A phenylalanine projecting from a helix was the most conspicuous feature of the site, a broad aromatic surface around which the binder's helices gathered. It belonged to the target, a bacterial DUF1851 domain-containing protein, and the binder was a 90-residue minibinder. All structures and binding effects described here were model predictions, and experiments might show otherwise.

Target sequence: MAPLDWDHLFVDASRLDMERIVEPWNGLVHGPIRPIGMSMFGDVYFDRSDGVVARIDVLEGGVVPVADDRAHFRRLMNTPEWARDALLIEGVALLHQRGIVPGAGECYAFAPHPIFTGSINWDHVMLLSPVVWHSICAQSLRASSRAS

Starting binder sequence: DDDDDDDDDDFFSEEELEAAAEIARSARKNEGDLEEMTRAEMLIVILVALAKFIEELKASGDPREVRQAKRMRKPYKEELKKEIEEEEEQ

Co-folded model of the target and the binder:
């Protein structure tokens, strides 16, 4: 199996409208953010104003601190155990093996969102624009978090 | 030639979607009613939200996103059907 590289683990952000993508999260993300990148499954990594690197977790919801700063984040990205779990590398490899690879402006999307099925189903993955996927994720998590 | 746009008509009319959204919004405000939403109700809320999002996307003029959002309806409809069938068997 060929190793995956960063181009296979992150969506090409040069064409992404990050303002539209993060708009559904305005209740959790206050003010403008400085995006670093987006994983293949839609997690947005960004710099907070205090220098902490955080991410929007589209599957479990919330803004989660990731690293103390960019230098720490770079070290995590070079840590295979962290990268495997955070970026779902084994799932990406499986989807590549099946010929499912995002084109420009696409990311992977679970259909339906795992909050409704109880687990990730690797047989039910679609390719969507991040704008669509983030809207679905935010609405799914809002419905689920009603009890909390 | 007629594509995938008839799913809206099969599941919810425009009036039904507005009524469901109003009911969902009212339920969130009412005491006691909002504490325990069933999985079927959560799926209905998501389908209503998706229908509204599709209408907003149509207004924004990006037809690719509209098609993608429309395709997501089917997995949620299928999950809702399963939930309804399971509840009736109990």
């Amino acid at each position: 199996m060929a190793p995956l590289d960063w181009d296979h683990l992150f969506v090409d952000a040069s064409r992404l409208d990050m303002e539209r993508i993060v708009e559904p999260w305005n209740g959790l993300v206050h003010g403008p953010i400085r995006p670093i990148g987006m994983s293949m499954f839609g997690d947005v990594y960004f710099d907070r104003s205090d220098g902490v690197v955080a991410r929007i977790d589209v599957l479990e919801g919330g803004v989660v601190p990731v690293a103390d700063d960019r230098a720490h984040f770079r070290r995590l990205m070079n840590t295979p155990e962290w990268a495997r779990d955070a970026l779902l590398i084994e799932g990406v490899a499986l989807l590549h093996q099946r010929g499912i690879v995002p084109g420009a402006g696409e990311c992977y999307a679970f259909a339906p969102h795992p909050i409704f099925t109880g687990s990730i189903n690797w047989d039910h993955v679609m390719l969507l624009s991040p704008v669509v996927w983030h809207s679905i994720c935010a609405q799914s998590l809002r419905a689920s978090s009603r009890a909390s | 030639d007629d594509d995938d746009d008839d799913d809206d008509d099969d599941f919810f009319s425009e009036e039904e979607l507005e009524a469901a959204a109003e009911i969902a919004r009212s339920a969130r405000k009412n005491e006691g009613d909002l504490e325990e939403m069933t999985r079927a109700e959560m799926l209905i809320v998501i389908l209503v939200a998706l229908a509204k999002f599709i209408e907003e996307l149509k207004a924004s003029g990006d037809p690719r996103e509209v098609r993608q959002a429309k395709r997501m309806r089917k997995p949620y409809k299928e999950e809702l059907k399963k939930e309804i069938e399971e509840e009736e068997e109990q």

At the start, the binder's second helix covered that phenylalanine, F116, and ran along the target helix bearing V132, S135, Q139 and S140. Its third helix crossed the target's A111, P112 and M126 to S129, and reached R20. Each variant was compared with the working design, the best found up to that point. Below, substituted residues are the binder's, and their contact partners are the target's.

The first variant was E35W/I46W/E79Y. I46 had packed against F116, Q139 and S140, while E35 grazed R146 and A147, and E79 grazed P112, F116 and T117. It underperformed in silico. W46 added I136 and a hydrogen bond to S140, Y79 bonded to the F116 backbone, and W35 found no lasting partner. The binder's A49 lost Q139, so the added bulk may have disturbed the second helix, though no single substitution could be blamed.

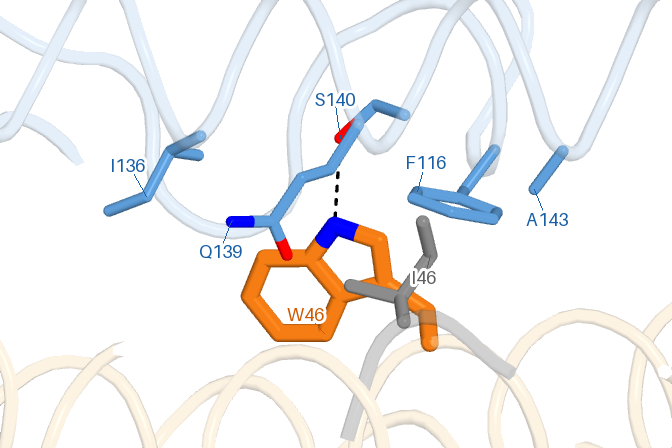
I46W beside target F116, I136, Q139 and S140, with the old side chain gray, the new one orange and target residues blue. Here and below, any dashes link polar atoms that lie close in one sampled model; the text goes by what most predictions agree on, which may be fewer bonds.

P75V replaced a third-helix proline resting on A111 and P112. The variant was predicted to bind more tightly and became the working design. Valine kept both partners, and the binder's Y76 gained a hydrogen bond to S140, although I46 lost Q139 and M72 lost L128. Valine probably made a more regular helix by restoring the backbone amide hydrogen that proline lacks.

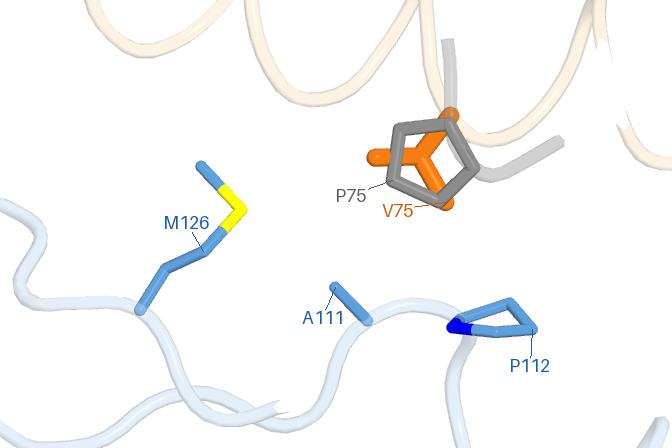
P75V with target A111, P112 and M126.

E65Y altered a glutamate that formed a salt bridge with R20, hydrogen-bonded to S129 and lay against V132. Predicted binding was essentially unchanged. Tyrosine packed on R20, S129, V131 and V132, while the binder's S60 and D62 took up polar contacts with R20, perhaps compensating for the lost bridge.

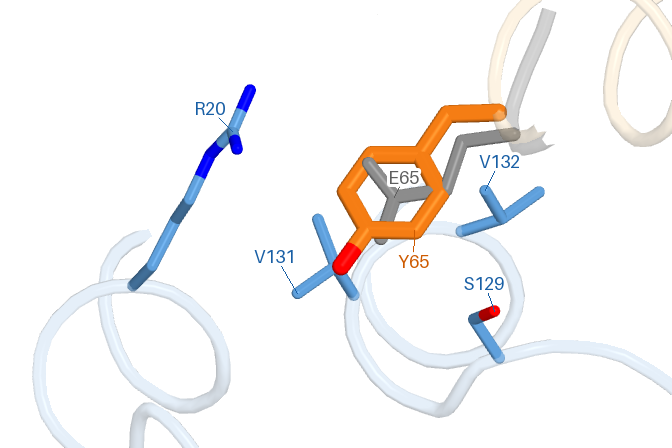
E65Y with target R20, S129, V131 and V132.

E65V/A69Y/E79I changed the same glutamate, an alanine just touching V132, and a glutamate lying on P112. This combination underperformed severely in silico. No reliable binding pose emerged, leaving the cause uncertain; loss of the salt bridge and crowding by Y69 were both plausible.

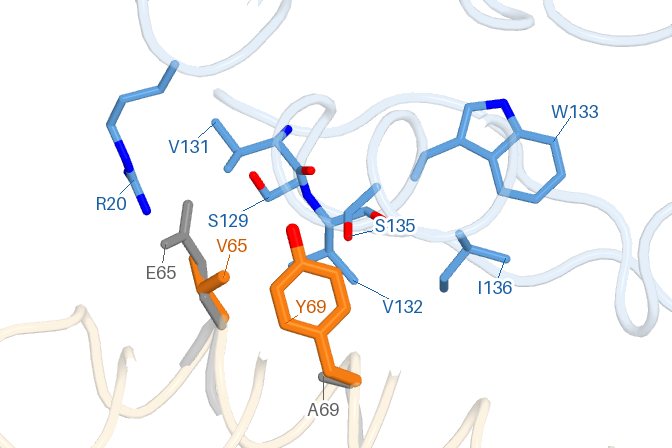
E65V and A69Y, laid onto the earlier design's pose, near target R20, S129 and V132.

E35D shortened a loop residue that by then had no persistent partner. It made no appreciable difference in silico, and the aspartate likewise stayed clear of the target.

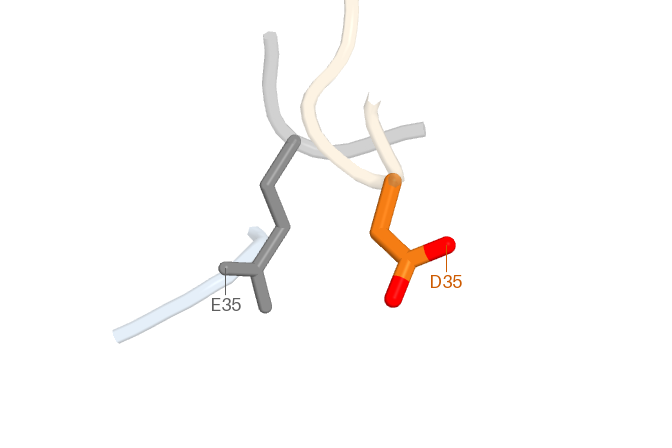
E35D, with the old binder laid onto the new pose and no target residue close enough to draw.

In F53M/A69S/R71K, the original residues had rested on V132 and S135 (F53), brushed V132 (A69) and packed on M126 (R71). Weaker binding was predicted. M53 kept only S135, S69 still brushed V132, K71 scarcely reached M126, and the binder's Y76 lost its bond to S140. New contacts elsewhere apparently did not offset this thinner packing.

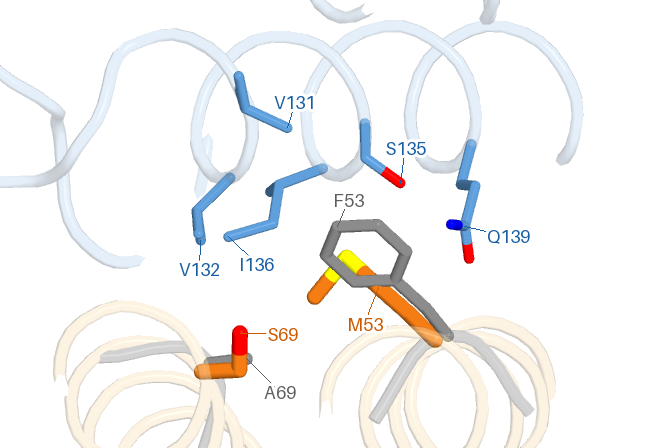
F53M and A69S near target V132, S135 and I136.

R64H/E65R/R71L replaced an arginine skimming A104 and G105, the glutamate paired with R20, and the arginine on M126. The variant was predicted to bind far more weakly. H64 lost touch with the target, L71 retained M126, and R65 still bonded to S129 but brought a positive charge close to R20. Repulsion was the likeliest cause, although it was not isolated here.

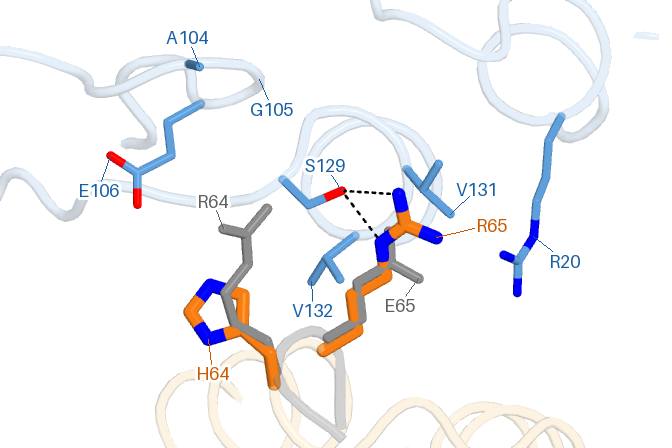
E65R and R64H near target R20, A104, G105 and S129.

R25A/M37S/I46M involved a first-helix arginine with no stable contact, a loop methionine grazing A143, and the isoleucine on F116, S140 and A143. It outperformed the working design in silico, and all three substitutions were carried forward. Neither A25 nor S37 engaged the target, whereas M46 spanned F116, I136, Q139 and S140. The flexible methionine may have fitted this partly polar pocket better, but its contribution was not separated from the other two.

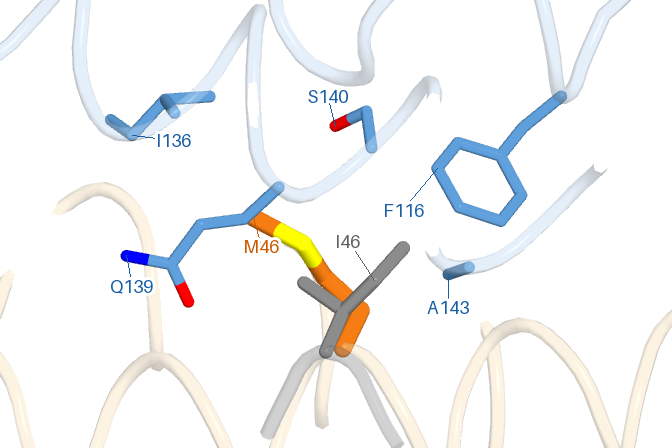
I46M with target F116, I136, Q139, S140 and A143.

L50P/R64M/E65G changed a leucine lightly touching I136, the arginine at the edge of the A104 to E106 loop, and the salt-bridging glutamate. Predicted binding fell sharply. P50 only grazed Q139, G65 only grazed V132, and M64 had no regular partner. The binder's S60 and D62 again engaged R20, but this time little packing remained at position 65, and proline and glycine probably destabilized their helices.

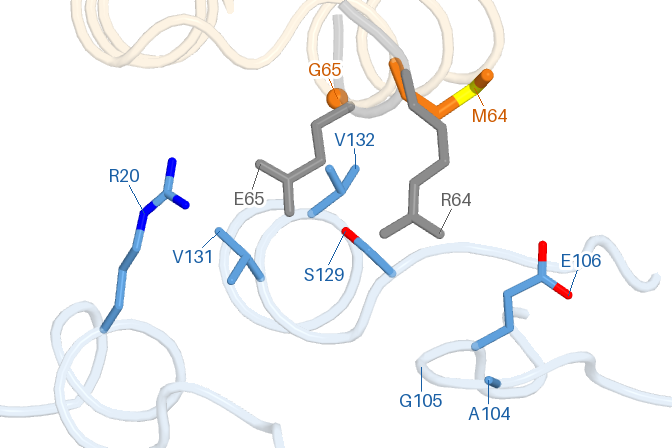
E65G and R64M near target R20, E106, S129 and V132.

D33G removed a loop side chain that lay off the interface. The variant performed comparably in silico, and glycine made no sustained contact either.

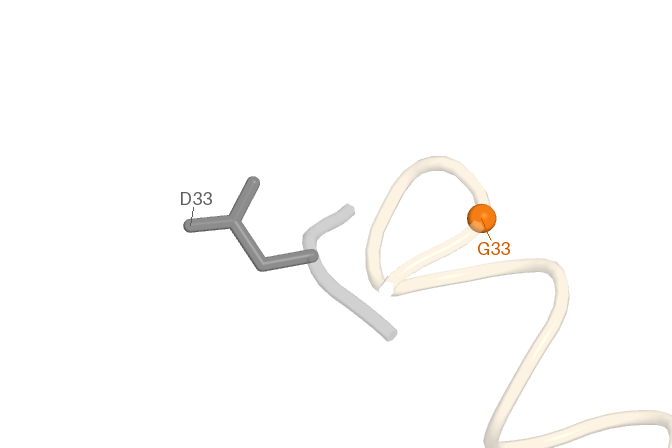
D33G, with the old binder laid onto the new pose and no target residue within drawing range.

L43Y enlarged one of the residues covering F116. The prediction hardly moved. Tyrosine packed on the same ring without finding another partner, and the binder's V75 lost P112, so the extra size seemed to offer nothing.

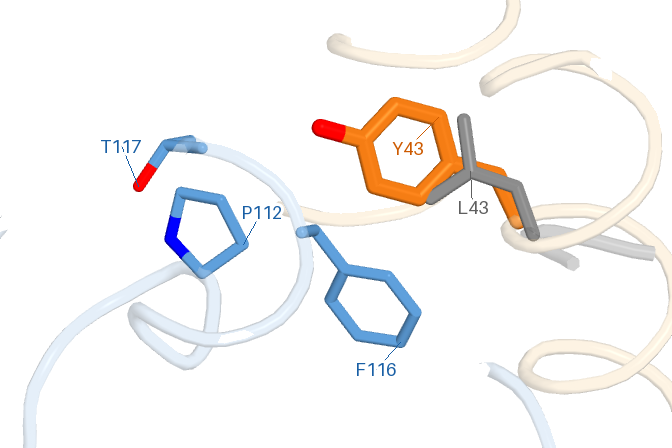
L43Y with target P112, F116 and T117.

M46Q put an amide in place of the methionine lying on F116, I136, Q139 and S140. Predicted binding held level. Glutamine gave up I136, which the binder's L50 picked up, and hydrogen-bonded to Q139 and S140. Polar bonds apparently replaced hydrophobic packing at about equal value.

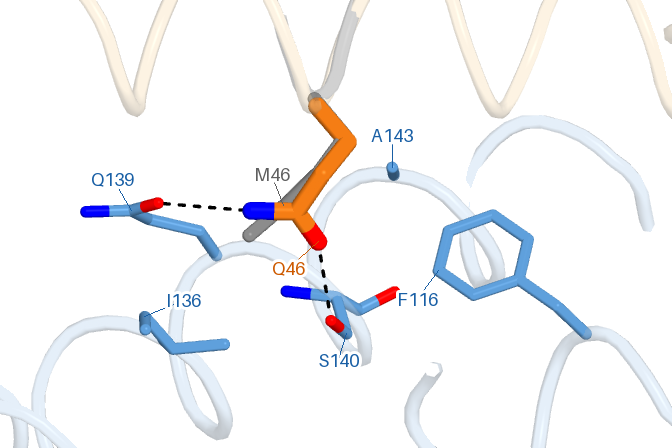
M46Q with target F116, I136, Q139 and S140.

V66A trimmed a third-helix residue that had no steady partner. The change was neutral in silico, with alanine equally uninvolved.

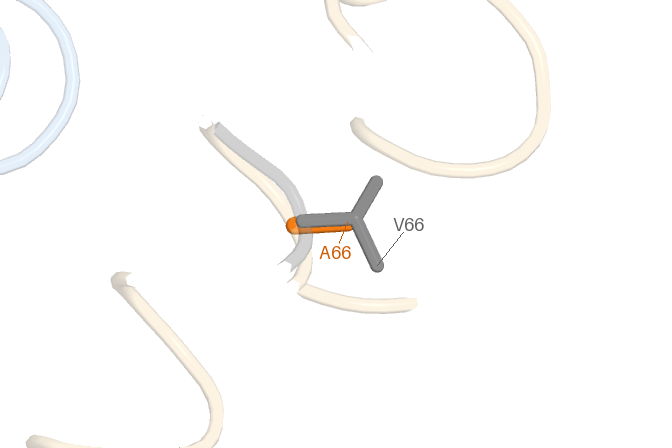
V66A, with no target residue near enough to be shown.

E36L/L50F/F53I altered a loop residue away from the target, the leucine grazing I136, and the phenylalanine on V132 and S135. The variant was predicted to bind about as tightly as the working design. L36 remained unengaged, F50 packed on I136, and I53 met S135, I136 and Q139. The binder's L57 took over V132, suggesting that neighbors could share coverage of this target helix.

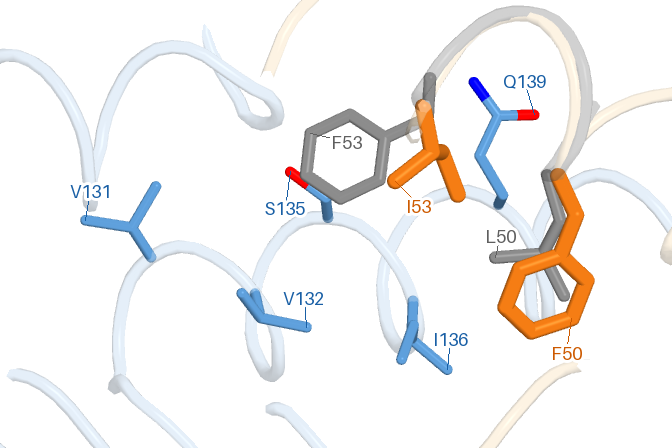
F53I and L50F along target V132, S135, I136 and Q139.

E65K reversed the charge of the residue paired with R20 and bonded to S129. Much weaker binding was predicted. Lysine kept only V132 and placed its positive charge near R20. Since tyrosine had been tolerated, this single substitution suggested that repulsion, perhaps with the loss of S129, cost more than removal of the salt bridge alone.

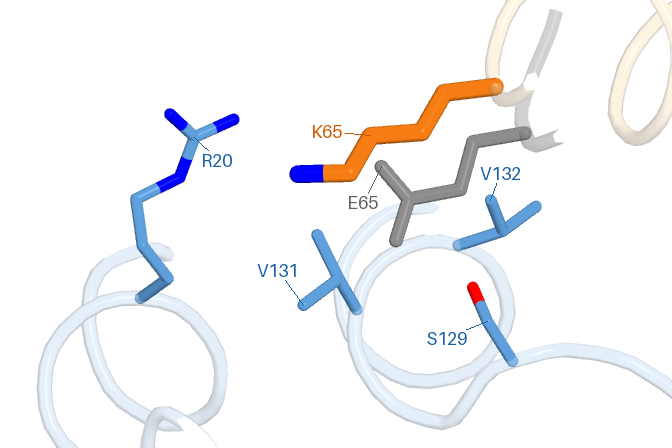
E65K with target R20, S129, V131 and V132.

R64D reversed the neighboring charge, on a residue in marginal contact with A104 to E106 and S129. In silico, the two designs were about even. Aspartate made no lasting contact, and although the binder's E65 lost S129, it kept its bridge to R20. Position 64 appeared peripheral.

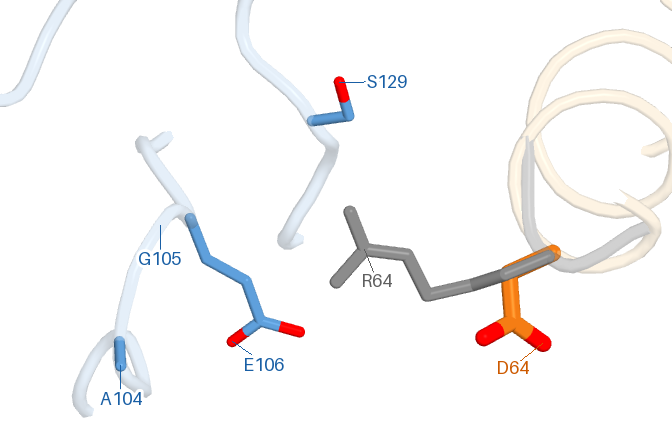
R64D near target A104, G105, E106 and S129.

Q68W replaced a glutamine that packed on L128 and V132 and hydrogen-bonded to the S129 backbone. It underperformed by a wide margin in silico. Tryptophan packed on all three residues but lost the hydrogen bond. The position probably required a slim polar side chain able to reach the backbone.

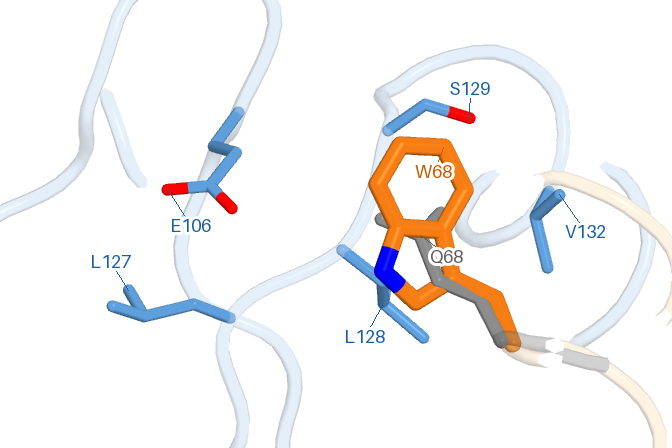
Q68W with target L128, S129 and V132.

F53Y/L57F/E65M changed the phenylalanine on V132 and S135, a leucine skirting R20 and V132, and the glutamate at R20. The variant was predicted to bind more weakly. Y53 bonded to S135 and F57 packed on V132, but M65 retained only S129. Although the binder's E56 now paired with R20, its Q68 lost the S129 backbone bond, V45 and A49 lost their partners, and R28 approached the target's like-charged R146. These shifts probably outweighed the gains.

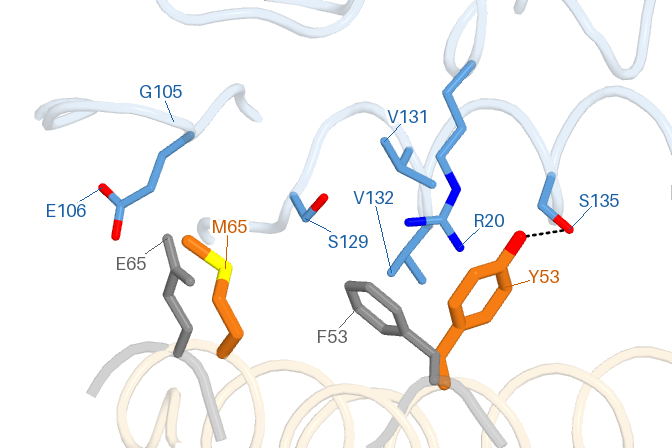
F53Y and E65M near target R20, S129, V132 and S135, with the old binder laid onto the new pose.

V45L/M46Q/E79R replaced the valine on A143, the methionine between F116 and S140, and the glutamate on P112. No clear change in binding was predicted. L45 kept A143, Q46 again bonded to Q139 and S140, and R79 only brushed F116 and T117, consistent with tolerance at both flanking positions.

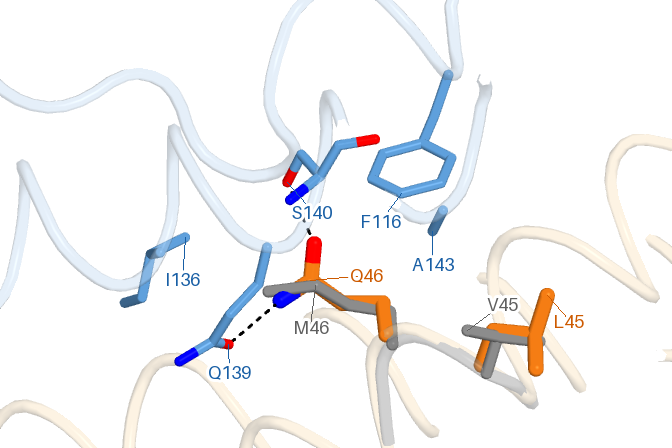
M46Q and V45L with target F116, Q139, S140 and A143.

The best design overall therefore carried R25A/M37S/I46M/P75V. It was predicted to bind far more tightly than the starting binder, and its interface was modelled with confidence.

Final binder sequence: DDDDDDDDDDFFSEEELEAAAEIAASARKNEGDLEESTRAEMLIVMLVALAKFIEELKASGDPREVRQAKRMRKVYKEELKKEIEEEEEQ

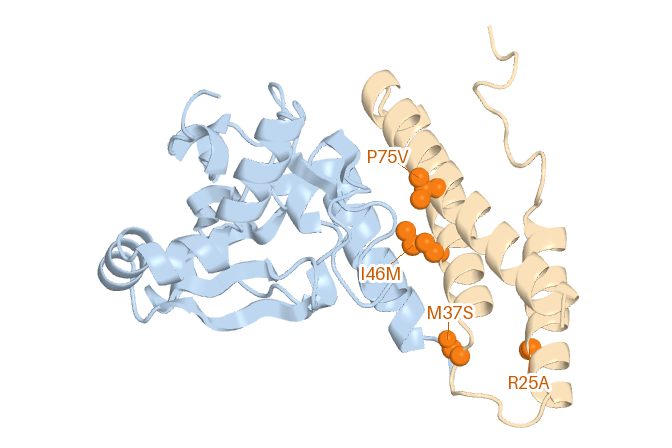
The final complex, with the target pale blue, the binder pale orange and side chains differing from the start as orange spheres.

The predictions favored a binder that enclosed the target's F116 with M42, L43, M46 and Y76, while R39 and Y76 bonded to the backbone of F116 and H113. Position 46 suited a flexible, unbranched side chain, either methionine or glutamine. Hydrophobic residues at binder positions 45, 49, 53 and 72 covered the target surface from A143 to M126, and valine was preferable to proline at 75. At the other end, the predictions favored glutamine at 68 for the S129 backbone and glutamate at 65 for R20, with tyrosine a tolerated alternative. The clearest things to avoid were a positive charge at 65 and tryptophan at 68, while proline or glycine in the contact helices and several bulky additions at once were also suspect.